# A nanobody against a bacterial ribonuclease H

We start with a nanobody that lies across ribonuclease H from a Lachnospiraceae bacterium, touching it with all three CDR loops. The structures and outcomes here are all computed predictions, and none comes from an experiment.

The target: MSDIFKVNVYIETDNGSRKKLYRGFGAAVEYIRKNKQRESRIVSGVCYGTWNLAYILALTGALNLLKSPCIVTIYSDNEHVCDSISSGRVNDWRRNGWRTAKGEPIANTEEWRELYKALSNHELHYMHSTGKSAYSVEIQDAIKEVRNKGGYYQQAFCDSRG

The starting nanobody: QVQLVESGGGLVQAGGSLRLSCAASGRTSSLYAMGWFRQAPGKEREFVAAIKWDGDNTYYADSVKGRFTISRDNAKNTVYLQMNSLKPEDTAVYYCAAMISFGFEPREESYNYWGQGTQVTVSS

Structure prediction before any mutation:
Amino acid sequence: MSDIFKVNVYIETDNGSRKKLYRGFGAAVEYIRKNKQRESRIVSGVCYGTWNLAYILALTGALNLLKSPCIVTIYSDNEHVCDSISSGRVNDWRRNGWRTAKGEPIANTEEWRELYKALSNHELHYMHSTGKSAYSVEIQDAIKEVRNKGGYYQQAFCDSRG
Amino acid sequence: QVQLVESGGGLVQAGGSLRLSCAASGRTSSLYAMGWFRQAPGKEREFVAAIKWDGDNTYYADSVKGRFTISRDNAKNTVYLQMNSLKPEDTAVYYCAAMISFGFEPREESYNYWGQGTQVTVSS
């Protein structure tokens, strides 16, 4: 692996409520080239679900933009999803058939399975963040766009930052 | 939390063999991969070998390919490094490492937990 690229992933939703509701999600994928120039791409979508579900979908969409193994830093205010990955709990779940210690299926099992596949090709680092990023306006605009098209479908748009 | 304890180090003549063991304890269900790194005096720590905890994927540094074999026993939560055809340049402290988050096996930055190390000395 002679050429492993560094990327930053910034994830947002349009609603921070923990309740299950229709919500938008988005992510900026910032690609850092060897010459330190930055390129970015935005993905967005909508779902009916909790904040955690939207975050899982956004992260999966972001990672699915990557065409090769990368060193990925995820900037996030969703402690549950990030801690589940960084603590190794996702590996526990996978080995235990995606069930809790009590034997019940975990919440968002299918979405976690898809995220696991996307995570498996990369080196992952997590940065807890409580504020907006330089991409916040761009992400929120992309969310508005996908909602205005009447979509309840998960959508991923590759968008070159000019 | 995962704890790692290496064993099996020692003194051996060039051309000889040695088997290192690394026992993992604690939250071992969280393991993604385990590996071995080594550090000779005055040198930076370097990758030796690694194995994914599920499946048979193994990874070796070019300097040890064909001479070293990594294996695991998941029932004992233990990883082994069989070192054959040892050379004086294999002399180092060997460290066991565990990856519980996703990463790249040759990169030490991907490993979350480290053992205390075991000395391997290969005399000429």
């Amino acid at each position: 692996m002679s050429d492993i690229f560094k990327v930053n992933v910034y994830i947002e939703t349009d609603n921070g409520s923990r309740k299950k509701l229709y919500r938008g999600f988005g992510a900026a994928v910032e690609y850092i080239r060897k010459n330190k120039q930055r390129e970015s791409r935005i993905v967005s979508g909508v779902c009916y679900g909790t904040w955690n579900l939207a975050y899982i979908l956004a992260l999966t969409g972001a990672l699915n933009l990557l065409k090769s193994p990368c060193i990925v830093t995820i900037y996030s205010d969703n402690e549950h999803v990030c801690d589940s990955i960084s603590s190794g709990r996702v590996n526990d779940w996978r080995r235990n058939g995606w069930r809790t210690a009590k034997g019940e299926p975990i919440a968002n099992t299918e979405e976690w399975r898809e995220l696991y596949k996307a995570l498996s090709n990369h080196e992952l680092h997590y940065m807890h963040s409580t504020g907006k990023s330089a991409y916040s306006v761009e992400i929120q605009d992309a969310i508005k766009e996908v909602r205005n098209k009447g979509g309840y479908y998960q959508q991923a748009f590759c968008d070159s930052r000019g | 939390q995962v704890q790692l304890v290496e064993s099996g180090g020692g003194l051996v003549q060039a051309g000889g063999s040695l088997r290192l063991s690394c026992a993992a304890s604690g939250r071992t269900s969280s393991l993604y991969a385990m590996g071995w790194f080594r550090q000779a005096p005055g040198k930076e720590r370097e990758f030796v070998a690694a194995i994914k905890w599920d499946g048979d994927n193994t990874y070796y540094a070019d300097s040890v390919k064909g001479r070293f074999t990594i294996s695991r026993d998941n029932a004992k939560n233990t990883v082994y490094l069989q070192m054959n055809s040892l050379k004086p340049e294999d002399t180092a402290v060997y460290y066991c490492a565990a990856m519980i988050s996703f990463g790249f096996e040759p990169r030490e930055e991907s490993y979350n937990y480290w053992g205390q190390g075991t000395q391997v000395t290969v005399s000429s």

Numbering runs sequentially along each chain, with no antibody scheme. The nanobody's CDR1 and CDR2 face a polar, helical patch of the target around N91, D92, R94 and R95. CDR3 reaches from the target's S87 to the strand carrying E123 and L124. Each variant is built on the best design so far, the template, and compared with it. Mutations always belong to the nanobody, and the residues they contact belong to the target.

## CDR3 and its surroundings

We begin with I100V. The isoleucine rests against S87, and its backbone hydrogen-bonds to N91. This variant ranks better and becomes the template. Valine keeps the backbone bond and sits against G88 instead, so the shorter side chain may let the loop settle more comfortably.

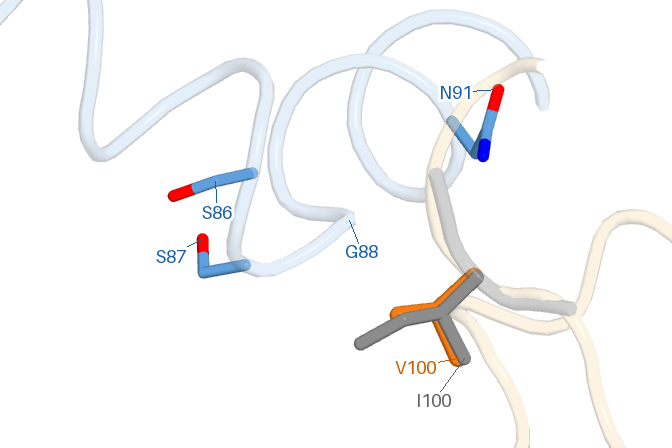
I100V near the target's S87, G88 and N91, with the old side chain gray, the new one orange and target residues blue. These views use one predicted model apiece and draw its polar contacts as dashes; a bond that most other predictions lack is treated as absent in the text.

Next comes Y32N/F104L/R107V/S110Y. Y32 touches N91, F104 covers a patch around I4, P69 and C70, R107 forms a salt bridge with E123, and S110 hydrogen-bonds to that same glutamate. Predicted binding is far weaker, and no reliable pose emerges. Losing the ring and the salt bridge together could explain this, but we cannot separate the mutations.

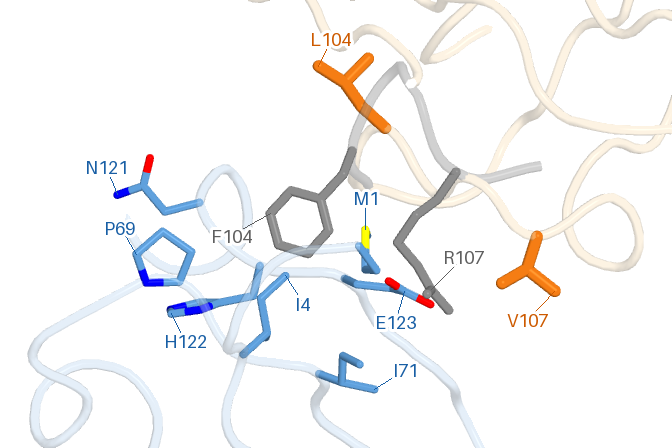
F104L and R107V near the target's I4, P69, I71 and E123.

S110A on its own removes the hydroxyl that bonds to E123. It ranks better, and we carry it forward. Alanine still touches E123, and the backbone of the nanobody's F104 gains a hydrogen bond to it, while G103 loses its bond to H122 and Y32 loosens from N91. Perhaps a small nonpolar residue lets the loop find a better fit.

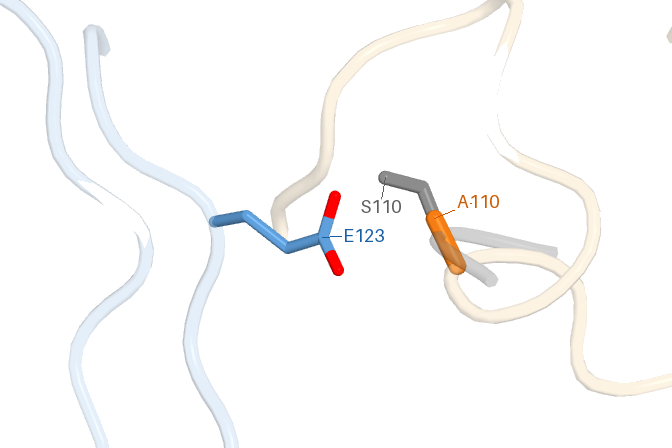
S110A beside the target's E123.

## Along the helical patch

L31I changes a CDR1 residue whose backbone bonds to R95. The ranking is about the same, so the template stays. Isoleucine makes the same bond, as we might expect of a main-chain contact.

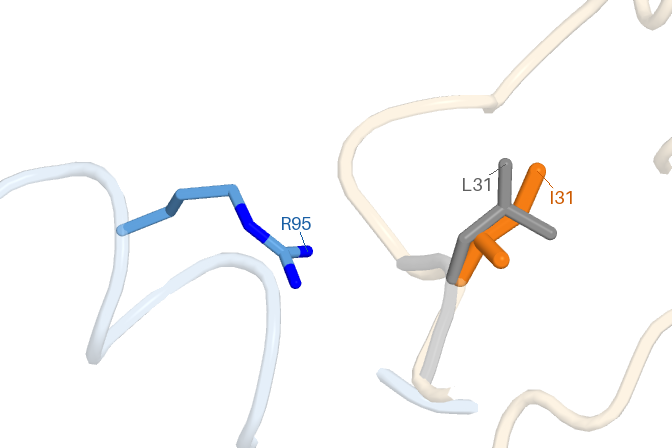
L31I beside the target's R95.

S101G removes a side chain that touches S86 and hydrogen-bonds to the backbone of I85. Predicted binding is essentially unchanged, and we keep serine. Glycine only grazes I85, S86 and N91, which suggests that the serine's bond adds little net benefit.

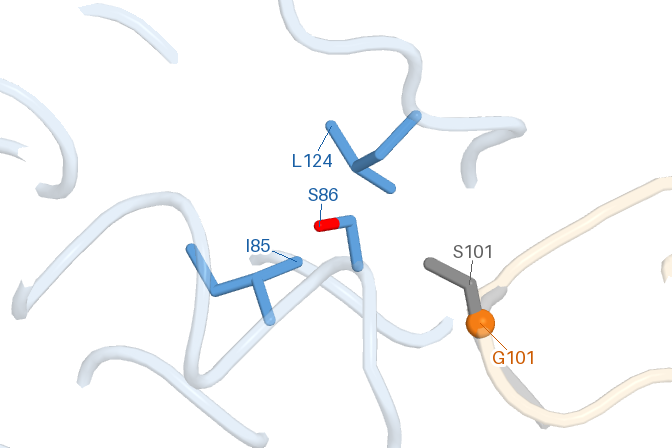
S101G near the target's I85 and S86.

With Y32H, we replace a tyrosine that now just brushes N91 and S120. The variant ranks level with the template and is set aside. Histidine only skims N91, so neither ring appears to contribute much.

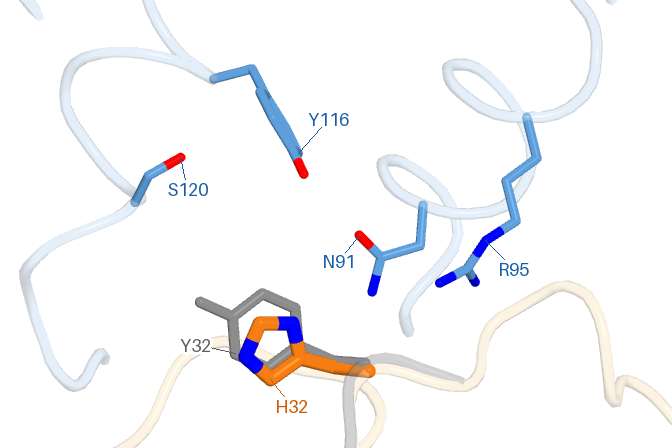
Y32H near the target's N91, Y116 and S120.

## The hydrophobic pocket and the nearby charges

F102L alters a residue nestled among I85, Y116, L119, S120 and L124, with its backbone bonded to that of L124. It ranks far worse. Leucine keeps the backbone bond but otherwise packs only against L119, and neighboring S101 loses its bond to I85. The pocket seems to need the broad phenyl ring to fill it.

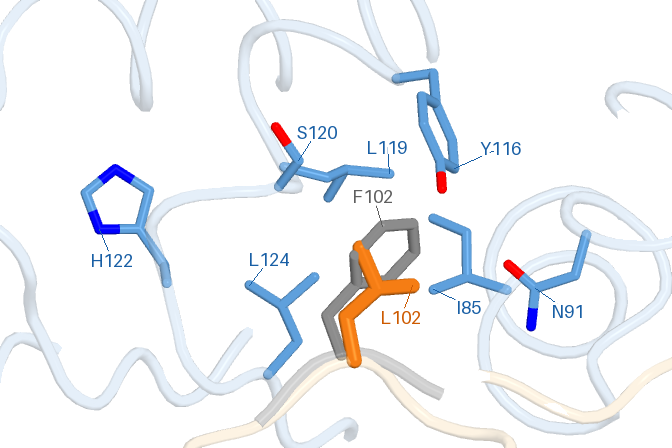
F102L among the target's I85, Y116, L119 and L124.

R27Y/S30T/D54W/F102Y involves that pocket too, along with R27's salt bridge to D92, S30's contacts with G88, N91 and D92, and D54's salt bridges to R94 and R95. Predicted binding is much weaker, with no dependable placement on the target. Lost charge pairs or a hydroxyl forced into the pocket could each be responsible.

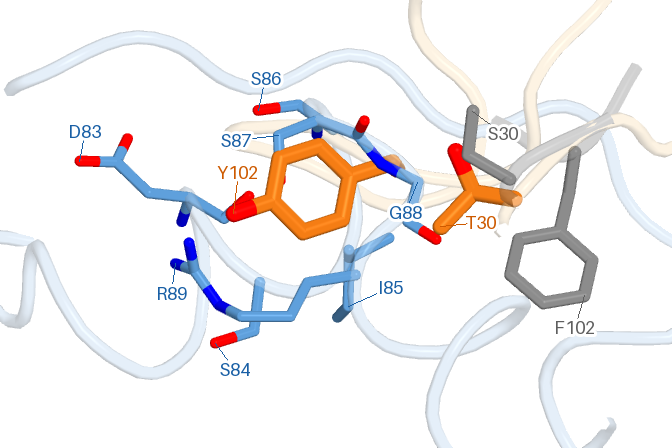
F102Y and S30T overlaid on the template's pose, near the target's I85, S87 and G88.

R107W replaces the arginine that lies against I71 and pairs with E123. This variant ranks far worse, and its pose is uncertain. Tryptophan offers plenty of surface, but it probably cannot substitute for a flexible, positive side chain beside that glutamate.

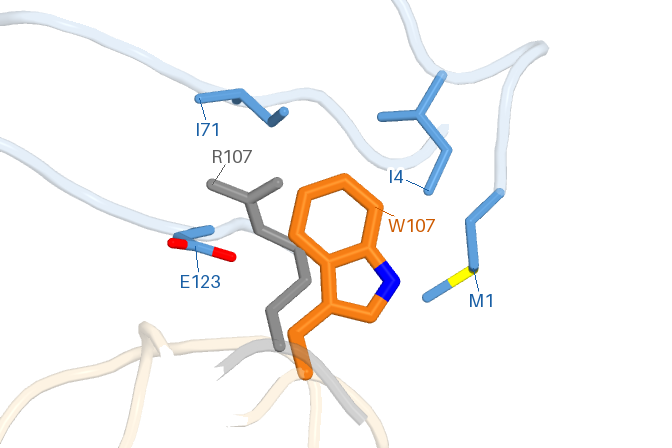
R107W near the target's I71 and E123.

R27E reverses the charge of another arginine, the one paired with D92. The ranking hardly moves, and the template is retained. Glutamate makes no lasting contact, and S30 loses its bond to D92, while S29 and Y32 gain packing against D92 and N91 respectively. This salt bridge looks dispensable, possibly because its neighbors compensate.

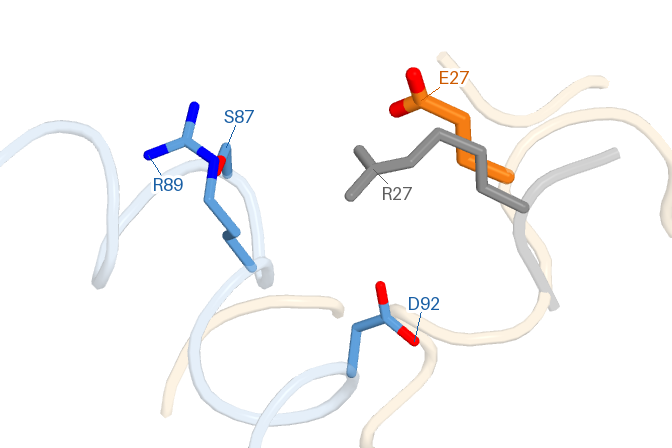
R27E near the target's R89 and D92.

## CDR1 and CDR3 together

Now consider L31I/Y32R/E108P/N112Q. L31 bonds to R95 through its backbone, Y32 lightly touches N91 and S120, and neither E108 nor N112 has a steady contact. Predicted binding is stronger, and this becomes the template.

R32 lies against N91 and hydrogen-bonds to Y116, although it comes near the like-charged R94. I31 adds a backbone bond to N91, while V100 loses its own. P108 stays off the target, and Q112 grazes S86. Arginine's reach is an appealing explanation, since L31I alone made little difference, but proline might also stiffen CDR3. The credit belongs to the set.

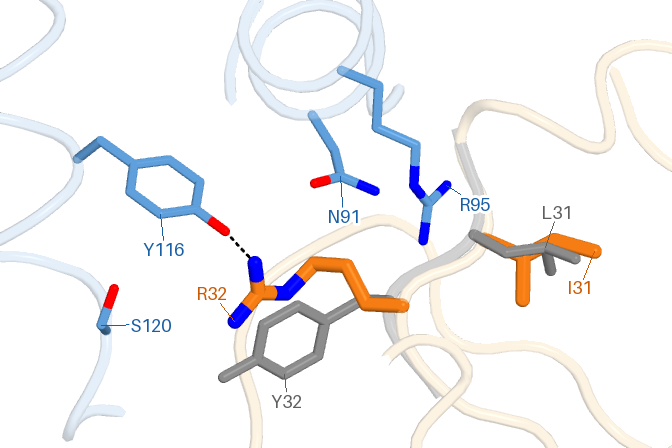
Y32R and L31I near the target's N91, R95 and Y116.

S30Y/I31T/D54N/F104H changes S30 beside G88, I31 beside N91 and R95, the salt-bridging D54, and F104 on its largely nonpolar patch. It ranks far worse. Y30 spreads over S87, G88, R89 and D92, but T31 loses the bond to N91, and N54 leaves the target. H104 bonds to the backbone of C70 while giving up P69 and I71, and R27's salt bridge disappears. The new contacts apparently cannot repay the lost charge pairing and packing.

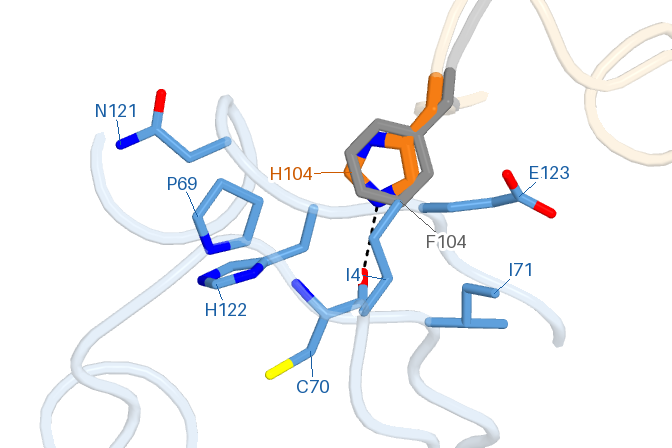
F104H among the target's I4, P69, C70, I71 and E123.

In T28V/S101F/F104M/R107Y, we replace T28, which skims R95, and S101, which bonds to I85, along with F104 and R107 on either side of E123. Predicted binding falls sharply, and no trustworthy pose remains. Removing the arginine is one suspect, given R107W, though any of the others could contribute.

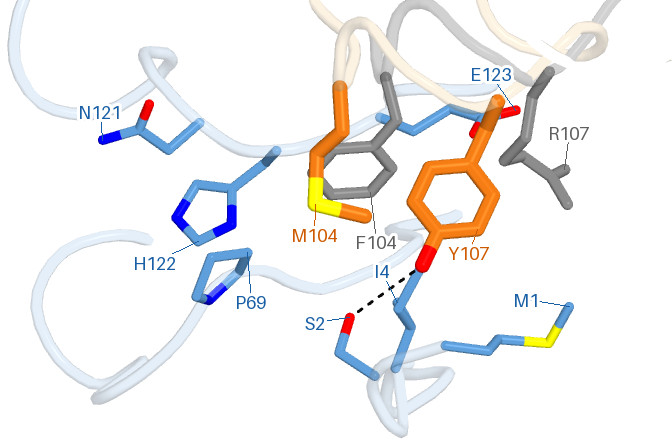
F104M and R107Y near the target's I4, P69 and E123.

## The strand at E123 and the loops around it

A110H puts a ring where alanine touches E123. The variant ranks much worse and has no well-defined pose. With serine workable and alanine preferred, the likely problem is a lack of room.

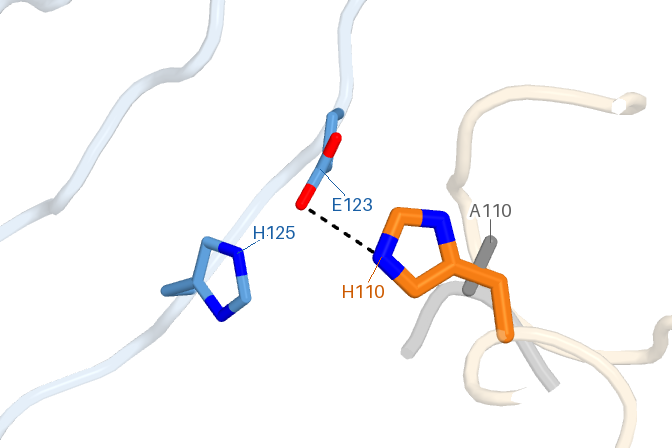
A110H near the target's E123 and H125.

G103A adds a methyl group to a residue that only brushes H122 and E123. Predicted binding is far weaker, again without a credible pose. Such light contacts do not explain the result. Glycine may permit a backbone shape or a close approach that positions the flanking phenylalanines.

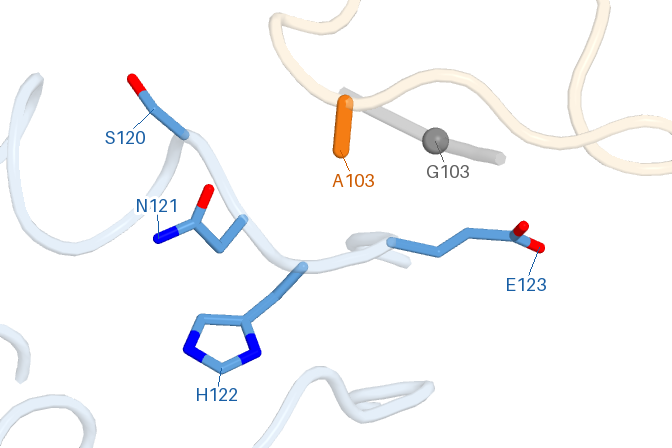
G103A overlaid on the template's pose, near the target's H122 and E123.

S29I/S30G/R32K/F104Y alters S29, which hydrogen-bonds to D92, S30 against G88, R32 bonded to Y116, and F104 on its patch. It ranks far below the template. I29 touches D92 without the hydrogen bond, G30 loses G88, K32 misses Y116, and I31 loses its bond to N91. Y104 bonds to the backbone of N121 but gives up C70, I71 and H122. These losses may well add up.

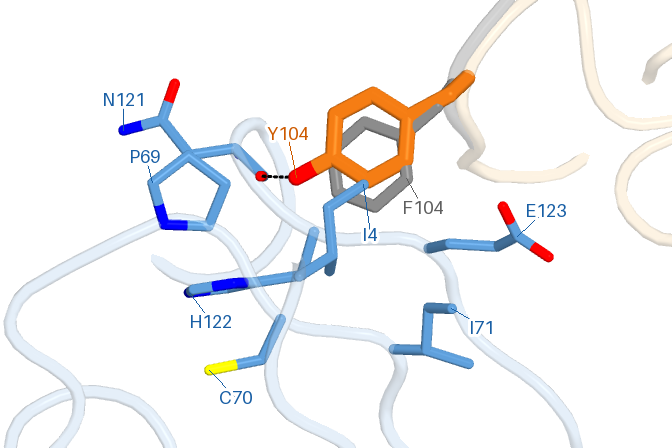
F104Y among the target's I4, P69, N121 and E123.

S29T/D54L/F102L/A110Y changes the serine bonded to D92, the aspartate paired with R94 and R95, the pocket phenylalanine and the alanine at E123. Predicted binding is much weaker, and the complex cannot be placed reliably. F102L was already costly alone, and tyrosine may crowd position 110 as histidine seems to.

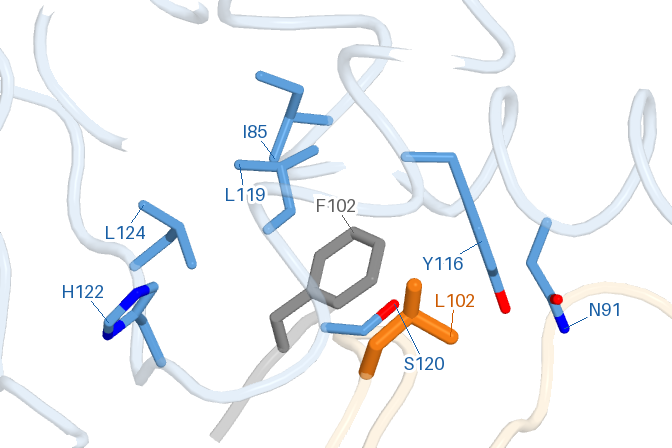
F102L overlaid on the template's pose, among the target's I85, Y116, L119 and L124.

S30I/V100A/G103Y/R107K replaces S30 and V100, both against G88, the glycine near H122, and the arginine paired with E123. It ranks far worse, with no convincing pose. Lysine preserves the charge, but its effect is hidden among the other mutations. Since even alanine is poorly tolerated at 103, tyrosine there is a likely contributor.

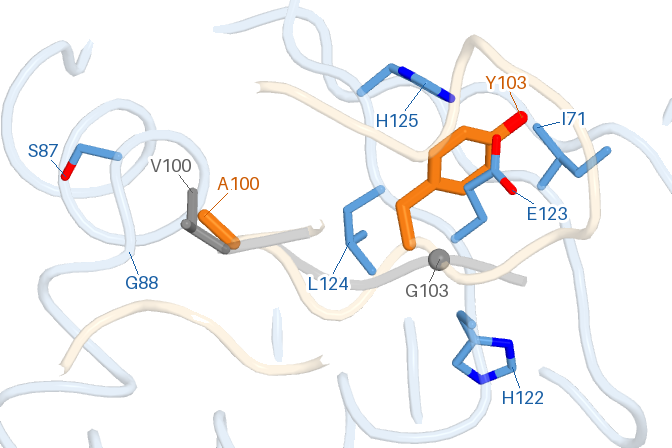
G103Y and V100A overlaid on the template's pose, near the target's G88, H122 and E123.

## What this target wants

The best design carries L31I/Y32R/I100V/E108P/S110A/N112Q. It ranks far better than the start, and its interface is predicted with confidence.

Its sequence: QVQLVESGGGLVQAGGSLRLSCAASGRTSSIRAMGWFRQAPGKEREFVAAIKWDGDNTYYADSVKGRFTISRDNAKNTVYLQMNSLKPEDTAVYYCAAMVSFGFEPRPEAYQYWGQGTQVTVSS

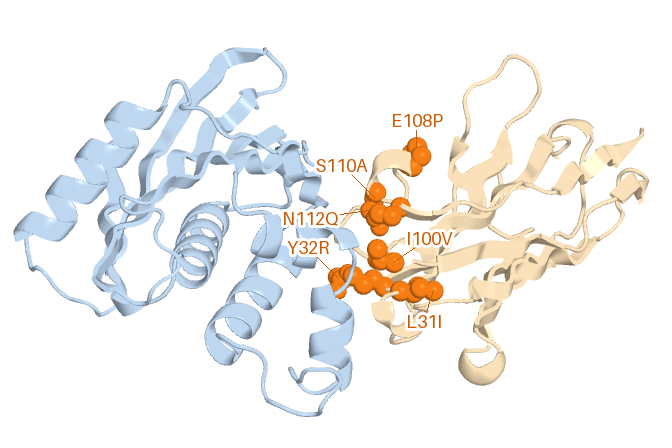
The final complex, with the target pale blue, the nanobody pale orange and side chains that differ from the start as orange spheres.

The predictions favor a closely fitted CDR3. Single mutations support phenylalanine at 102 for the target's I85/Y116/L119/L124 pocket, glycine at 103, arginine at 107 opposite E123, valine at 100 and alanine at 110. F104 over the target's I4 and P69 also looks worth keeping, although it was only ever changed alongside other residues.

On the helical patch, the favored design uses the small polar S29 and S30, backbone bonds from I31, an R32 that reaches the target's Y116, and an acidic D54 facing R94 and R95. That evidence comes mainly from combined mutations, while positions 27 and 101 each tolerate the single substitution tried. Above all, the predictions argue against shrinking F102, adding bulk at 103 or 110, and trading the charge at 107 for an aromatic ring.